# Side-chain variations in a minibinder for cyanophycin synthetase

The target is cyanophycin synthetase from Aeromonas.

Target sequence: MKQIKIALTDTFGIKHEAAVFELNYAQKTVNRVETIGTTRTEDSSVTIAYQFKYWHSEDSWTGDKQPMILTNANGSTMFGGNVNGVTDVEHVEQFCISHLVEEVLPALDPEFKVLAEA

Starting binder sequence: DRVRRRLRRLIRLFRRKNGGTIILITNEAFFFTEDGTRRITVYTFAALNGTIVGVLIVIEDETDGEVRIQIFFVEFDPN

All structures and outcomes described here are computed rather than measured, and real binding may differ.

## 1. L48->Q

The starting binder is the first template, the design on which a candidate is built and against which it is judged. Its loop residue L48, which grazes target T35, becomes glutamine. With L48->Q in place, the binder is predicted to bind about equally well.

Q48 makes no lasting contact with the target, so the brush with T35 probably contributes little. The template keeps leucine.

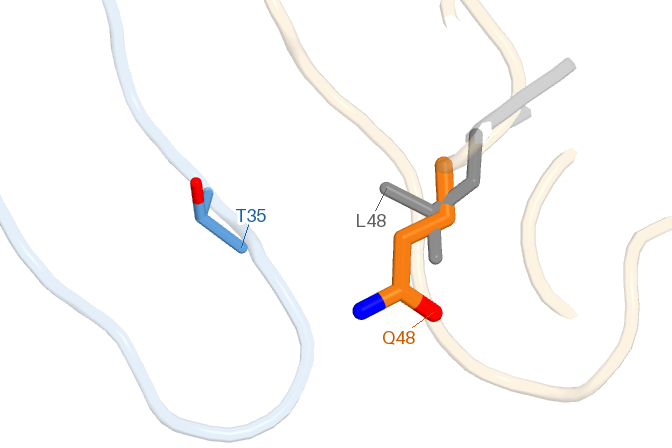
The L48->Q mutation beside target T35, with the old side chain in gray, the new one in orange and the target's residues in blue. Only one of the repeated predictions is pictured each time, with dashes for its possible hydrogen bonds; a bond that most other predictions lack is treated as absent in the text.

## 2. L24->W

L24, in the binder's first strand, forms a backbone hydrogen bond with target E34 and packs against target I36. As for L24->W, the binder ends up with weaker predicted binding.

The candidate cannot be placed reliably on the target, so no new contacts explain the loss. One possibility is that the bulky indole does not fit beside I36 while the two backbones stay paired. L24 is retained.

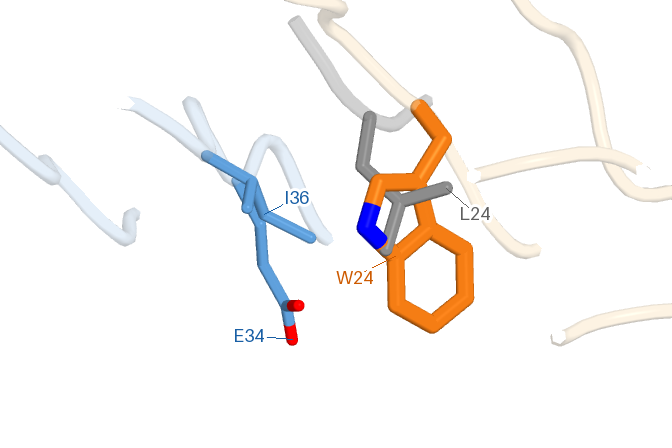
The L24->W mutation with target E34 and I36.

## 3. I25->S

The next residue in the binder strand, I25, rests against target V33. As far as binding the target goes, I25->S is expected to be neutral.

The small, polar serine only skims target R32 and V33. Since the packing can be given up at no evident cost, it appears to be a minor part of the interface. The template is unchanged.

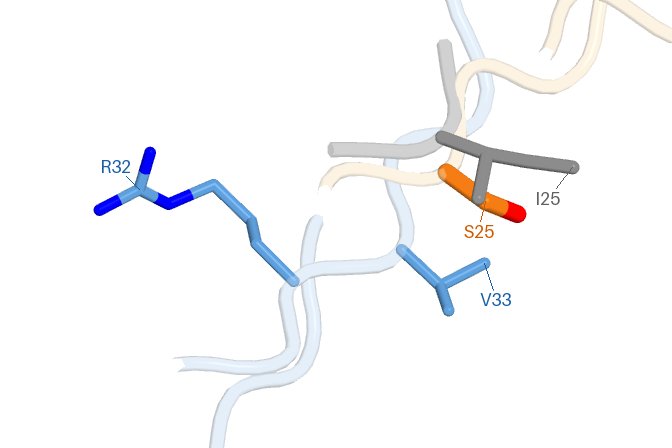
The I25->S mutation with target R32 and V33.

## 4. T21->F and A29->Y

Two aromatic side chains enter together. Binder T21, in the loop before the first strand, packs against target G37, while A29, within that strand, lightly touches target Q27 and K28. The predicted effect of T21->F and A29->Y on binding is strongly negative.

No dependable bound arrangement emerges. Either ring might crowd the target strands, but the damage cannot be assigned to one mutation. Neither is carried forward.

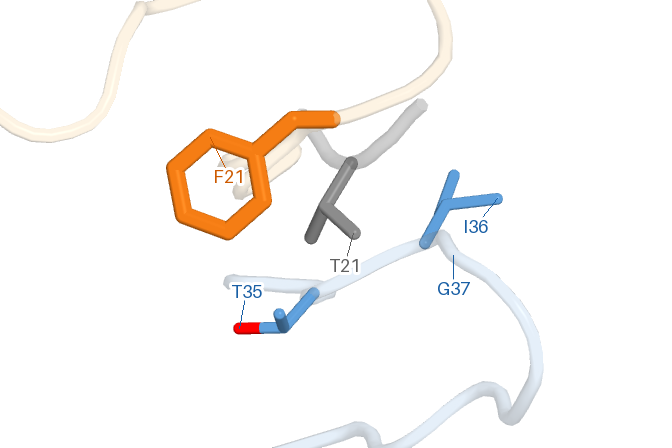
The T21->F mutation, with the candidate laid onto the template's pose, near target T35, I36 and G37.

## 5. I11->L

I11 reaches from the binder's first helix to pack against target I36. The I11->L change seems to do nothing appreciable to modelled binding.

Leucine meets the same target residue. The two side chains match in size and are both hydrophobic, and this contact apparently tolerates their different branching. The template keeps I11.

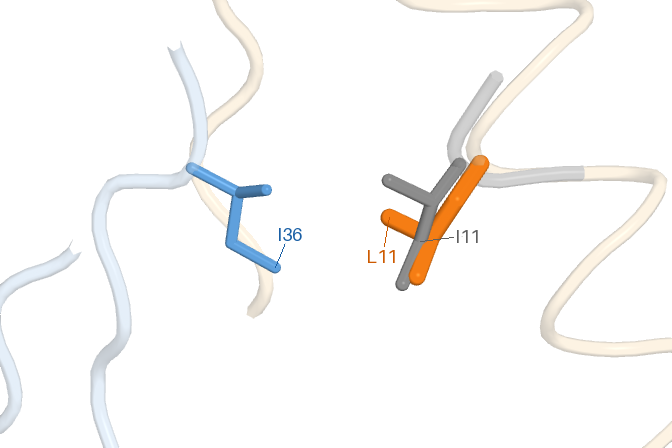
The I11->L mutation with target I36.

## 6. T21->Y and I22->N

Binder T21 lies against target G37, and I22, in the first strand, shares a backbone hydrogen bond with target I36. With T21->Y and I22->N in place, the binder is predicted to bind far worse.

Its position on the target becomes uncertain. Both candidates with an aromatic residue at position 21 fare badly, which hints at limited room there, although each carries a second mutation. Asparagine also suits a strand less well than isoleucine and could loosen the backbone pairing. Both mutations are set aside.

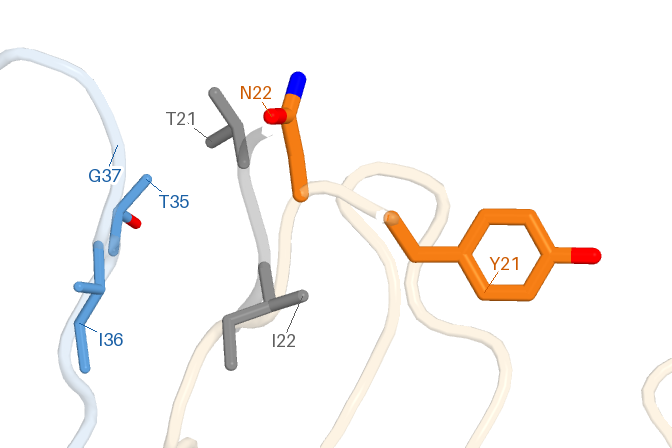
The T21->Y and I22->N mutations, laid onto the template's pose, near target T35, I36 and G37.

## 7. F30->E

F30, in the binder's first strand, pairs its backbone with target K28 and packs against target K28, V89 and V92. The mutation exchanges its ring for an acidic side chain. As for F30->E, the binder ends up with far better predicted binding.

E30 preserves the backbone bond and the packing with K28, and adds a salt bridge to that lysine. A polar partner probably suits the charged K28 better than a phenyl ring does. The gain comes even though position 30 leaves both valines, binder F32 loses contact with target M1, and binder E28 now lies near the like charge of target D88. This candidate becomes the template.

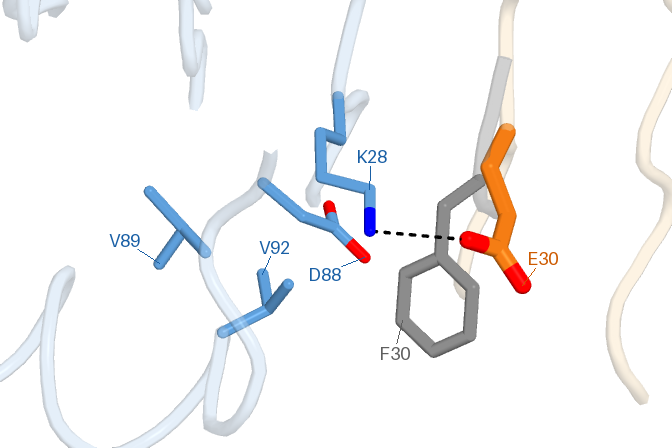
The F30->E mutation with target K28, D88, V89 and V92.

## 8. I25->L and F31->L

Two residues of the binder strand become leucine: I25, which contacts target V33, and F31, which lies against target Y25 and Q27. For binding to the target, the pair is predicted to be neutral.

L25 maintains the packing with V33, whereas L31 only grazes target Y25, A26 and Q27. This suggests that an aromatic ring is dispensable at position 31. The template stays as it is.

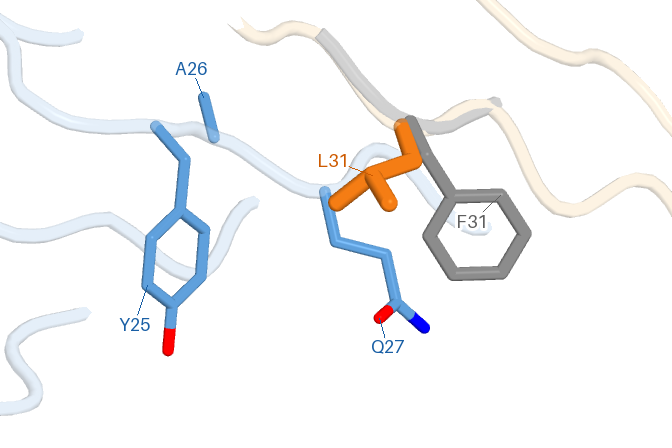
The F31->L mutation with target Y25, A26 and Q27.

## 9. I25->T

Binder I25, the neighbour of target V33, is replaced by threonine, which is also branched at the beta carbon but is smaller and polar. The computed effect of I25->T on binding is neutral.

T25 makes only glancing contact with target R32 and V33, and binder N27 loses its hydrogen bond to target N31. With serine, leucine and threonine all tolerated, position 25 appears permissive. The template retains isoleucine.

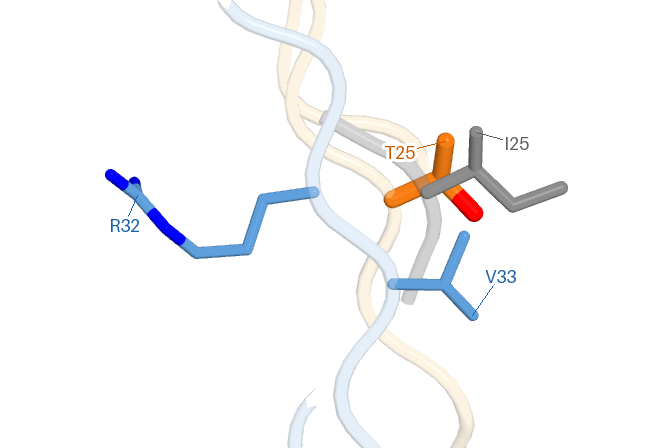
The I25->T mutation with target R32 and V33.

## 10. T26->D

T26, in the binder's first strand, is joined to target R32 by a backbone hydrogen bond. The T26->D change seems to hurt predicted binding.

The new contacts do not account for this. D26 keeps the backbone bond, packs against R32 and forms a salt bridge with it. Binder E28 also bridges to R32 and is no longer close to target D88, though it loses its packing against target V30. Aspartate is a much poorer strand former than threonine, a cost that may outweigh the added charge pairs. T26 stays.

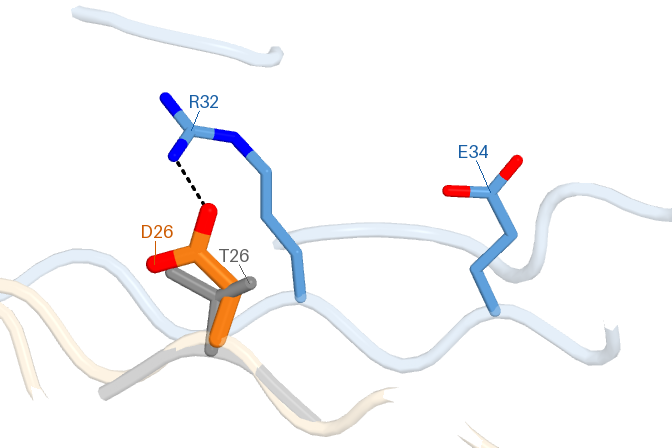
The T26->D mutation with target R32 and E34.

## 11. E30->Q

Binder E30 engages target K28 through a backbone bond, packing and a salt bridge. Glutamine has nearly the same shape without the charge. With E30->Q in place, the binder is expected to bind about as well as the template.

Q30 keeps the backbone bond and packing, and a hydrogen bond to K28 replaces the salt bridge. The advantage over phenylalanine therefore seems to lie in offering the lysine a polar partner, charged or not. The template keeps E30.

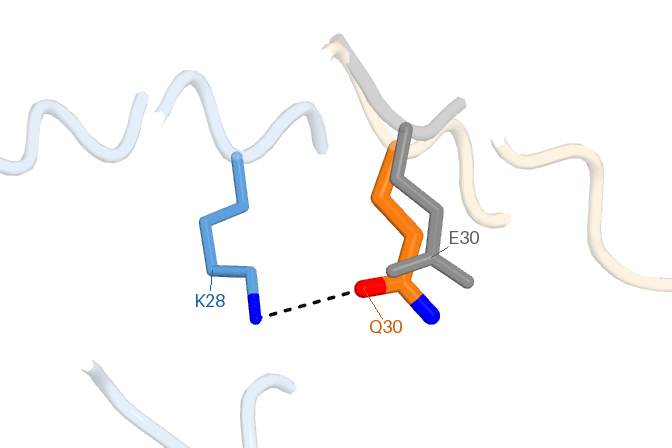
The E30->Q mutation with target K28.

## 12. T26->Q and F32->Y

Both positions lie in the binder's first strand. T26 pairs with the backbone of target R32, while F32 pairs with that of target A26 and packs against target A26 and V92. As for T26->Q with F32->Y, the binder ends up binding worse in the prediction.

Q26 adds a hydrogen bond to R32 and Y32 reproduces the phenylalanine's contacts, so the contacts offer no clear cause. Both replacements of T26 remove a strand-favoring beta branch, which may matter, but a tyrosine hydroxyl near hydrophobic V92 could also be responsible. Neither mutation is kept.

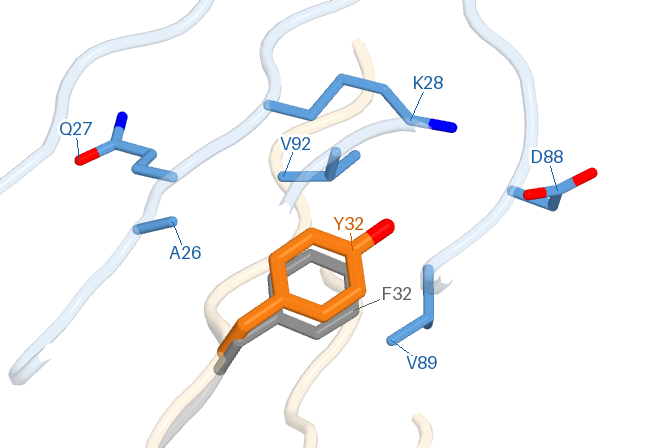
The F32->Y mutation with target A26, Q27, K28, D88, V89 and V92.

## 13. A29->I

In the current template, the small strand residue A29 only brushes target K28 and T29. As far as binding the target goes, A29->I is predicted to be beneficial.

I29 packs against target Q27. The larger side chain probably covers surface that alanine cannot fill, and its beta branch may steady the strand between binder E28 and E30, both of which bond to the target backbone. This candidate becomes the template, carrying I29 along with E30.

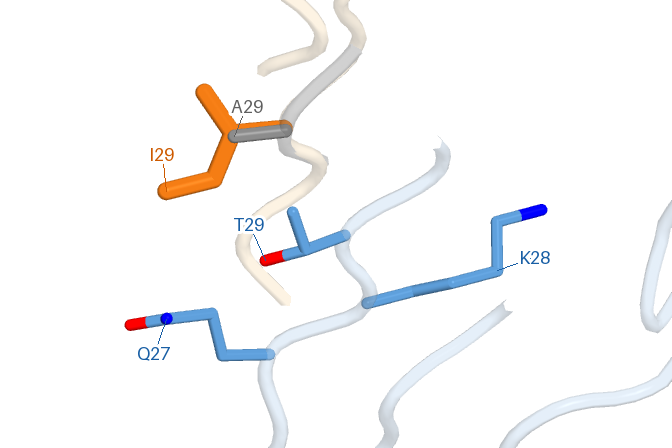
The A29->I mutation with target Q27, K28 and T29.

## 14. F31->I and F32->I

Two adjacent rings in the binder strand become isoleucines. F31 rests on target Y25 and Q27, and F32 on target A26 and V92, with a backbone bond to A26. The modelled effect of F31->I and F32->I on binding is positive.

I31 packs against Y25 alone, and I32 retains the contacts of F32. As no partners are gained, the benefit may come from a stronger strand preference or a neater fit, and it cannot be credited to either mutation separately. Both enter the template.

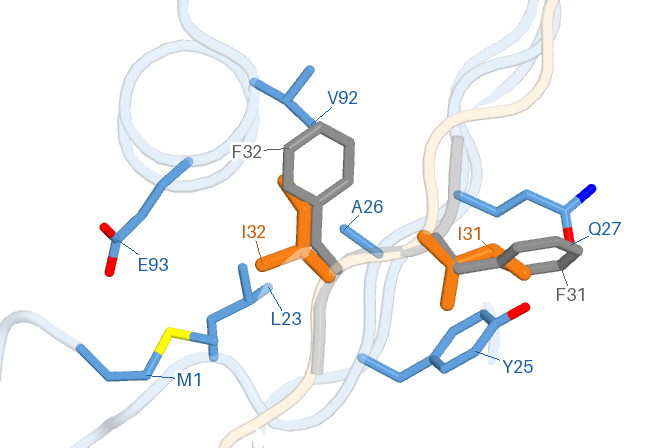
The F31->I and F32->I mutations with target M1, L23, Y25, A26, Q27, V92 and E93.

## 15. G20->R and E30->V

Binder G20, in the loop before the first strand, is in slight contact with target I36 and G37, while E30 forms the salt bridge to target K28. Together, G20->R and E30->V seem to hurt predicted binding severely.

R20 merely skims target I36, G37 and T38, and binder R15 loses its packing against I36. V30 keeps the backbone bond and packs against target K28 and V89, but offers the lysine no polar group. This fits the poor showing of phenylalanine at position 30, although losing a flexible loop glycine could also contribute. The template keeps G20 and E30.

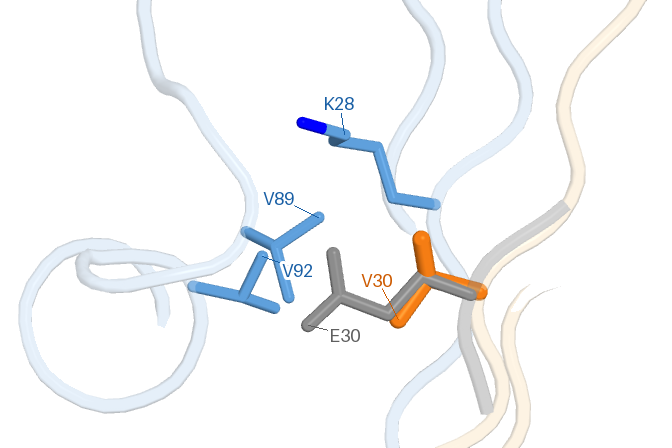
The E30->V mutation with target K28, V89 and V92.

## 16. R15->Y

R15, in the binder's first helix, lies against target I36 and G37 and donates a hydrogen bond to the G37 backbone. With R15->Y in place, predicted binding is about the same.

Y15 preserves the packing without the hydrogen bond, and binder I22 gains packing against I36. Either the bond matters little or the new contact makes up for it. R15 remains in the template.

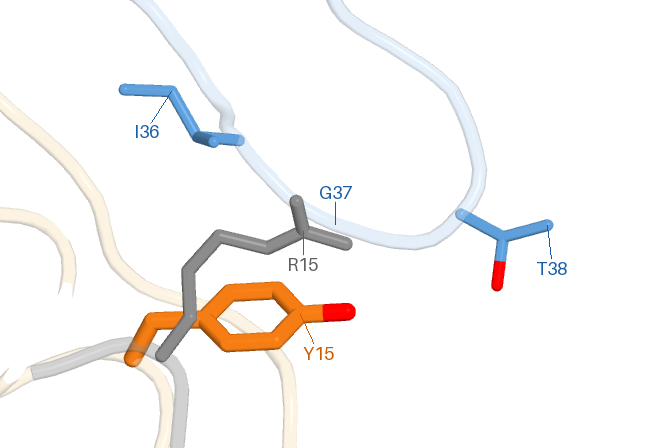
The R15->Y mutation with target I36, G37 and T38.

## 17. R8->D

This mutation reverses the charge of R8, a residue in the binder's first helix with no persistent target contact. As for R8->D, the binder is expected to end up binding about as well as before.

D8 does not engage the target either, which probably explains the indifference. The mutation is not adopted.

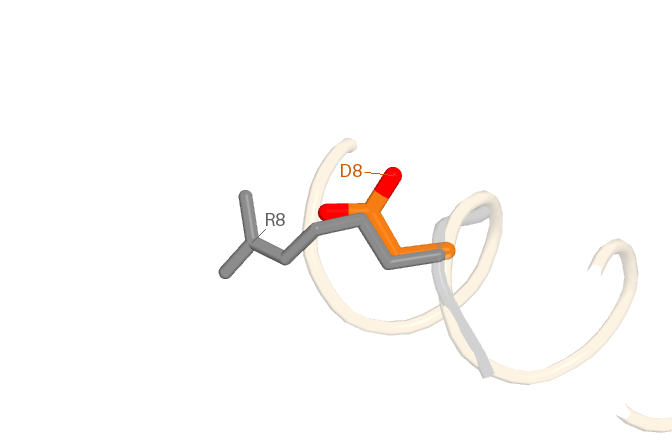
The R8->D mutation, with no target residue near enough to be drawn.

## The resulting design and the target's preferences

The best design overall is candidate 14, which carries A29->I, F30->E, F31->I and F32->I. Its interface is modelled with confidence, and it is predicted to bind far better than the starting binder.

Final binder sequence: DRVRRRLRRLIRLFRRKNGGTIILITNEIEIITEDGTRRITVYTFAALNGTIVGVLIVIEDETDGEVRIQIFFVEFDPN

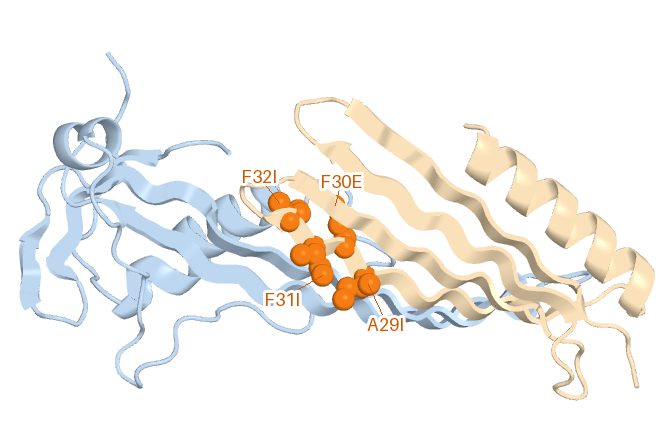
The whole final complex, with the target in pale blue, the binder in pale orange and the side chains that differ from the start as orange spheres.

The predictions favor a binder that lays a strand alongside the target's own. Binder positions 22, 24, 26, 28, 30 and 32 carry this pairing through backbone hydrogen bonds to target I36, E34, R32, V30, K28 and A26, respectively.

The clearest side-chain preference is at binder position 30, where glutamate or glutamine provides a polar partner for target K28. Around it, the predictions favor hydrophobic, beta-branched residues: isoleucine at 29 against target Q27, and isoleucines at 31 and 32, assessed only as a pair, against target Y25, A26 and V92. Leucine at 24 and threonine at 26 are best retained, whereas binder positions 8, 11, 15, 25 and 48 accept the replacements tried.

The predictions disfavor tryptophan at binder position 24, phenylalanine at 30 and aspartate at 26, despite its salt bridge. On the less certain evidence of paired mutations, they also argue against aromatic residues at 21, valine at 30 and glutamine at 26. Extra contacts appear worthwhile only when the side chain also suits the paired strand.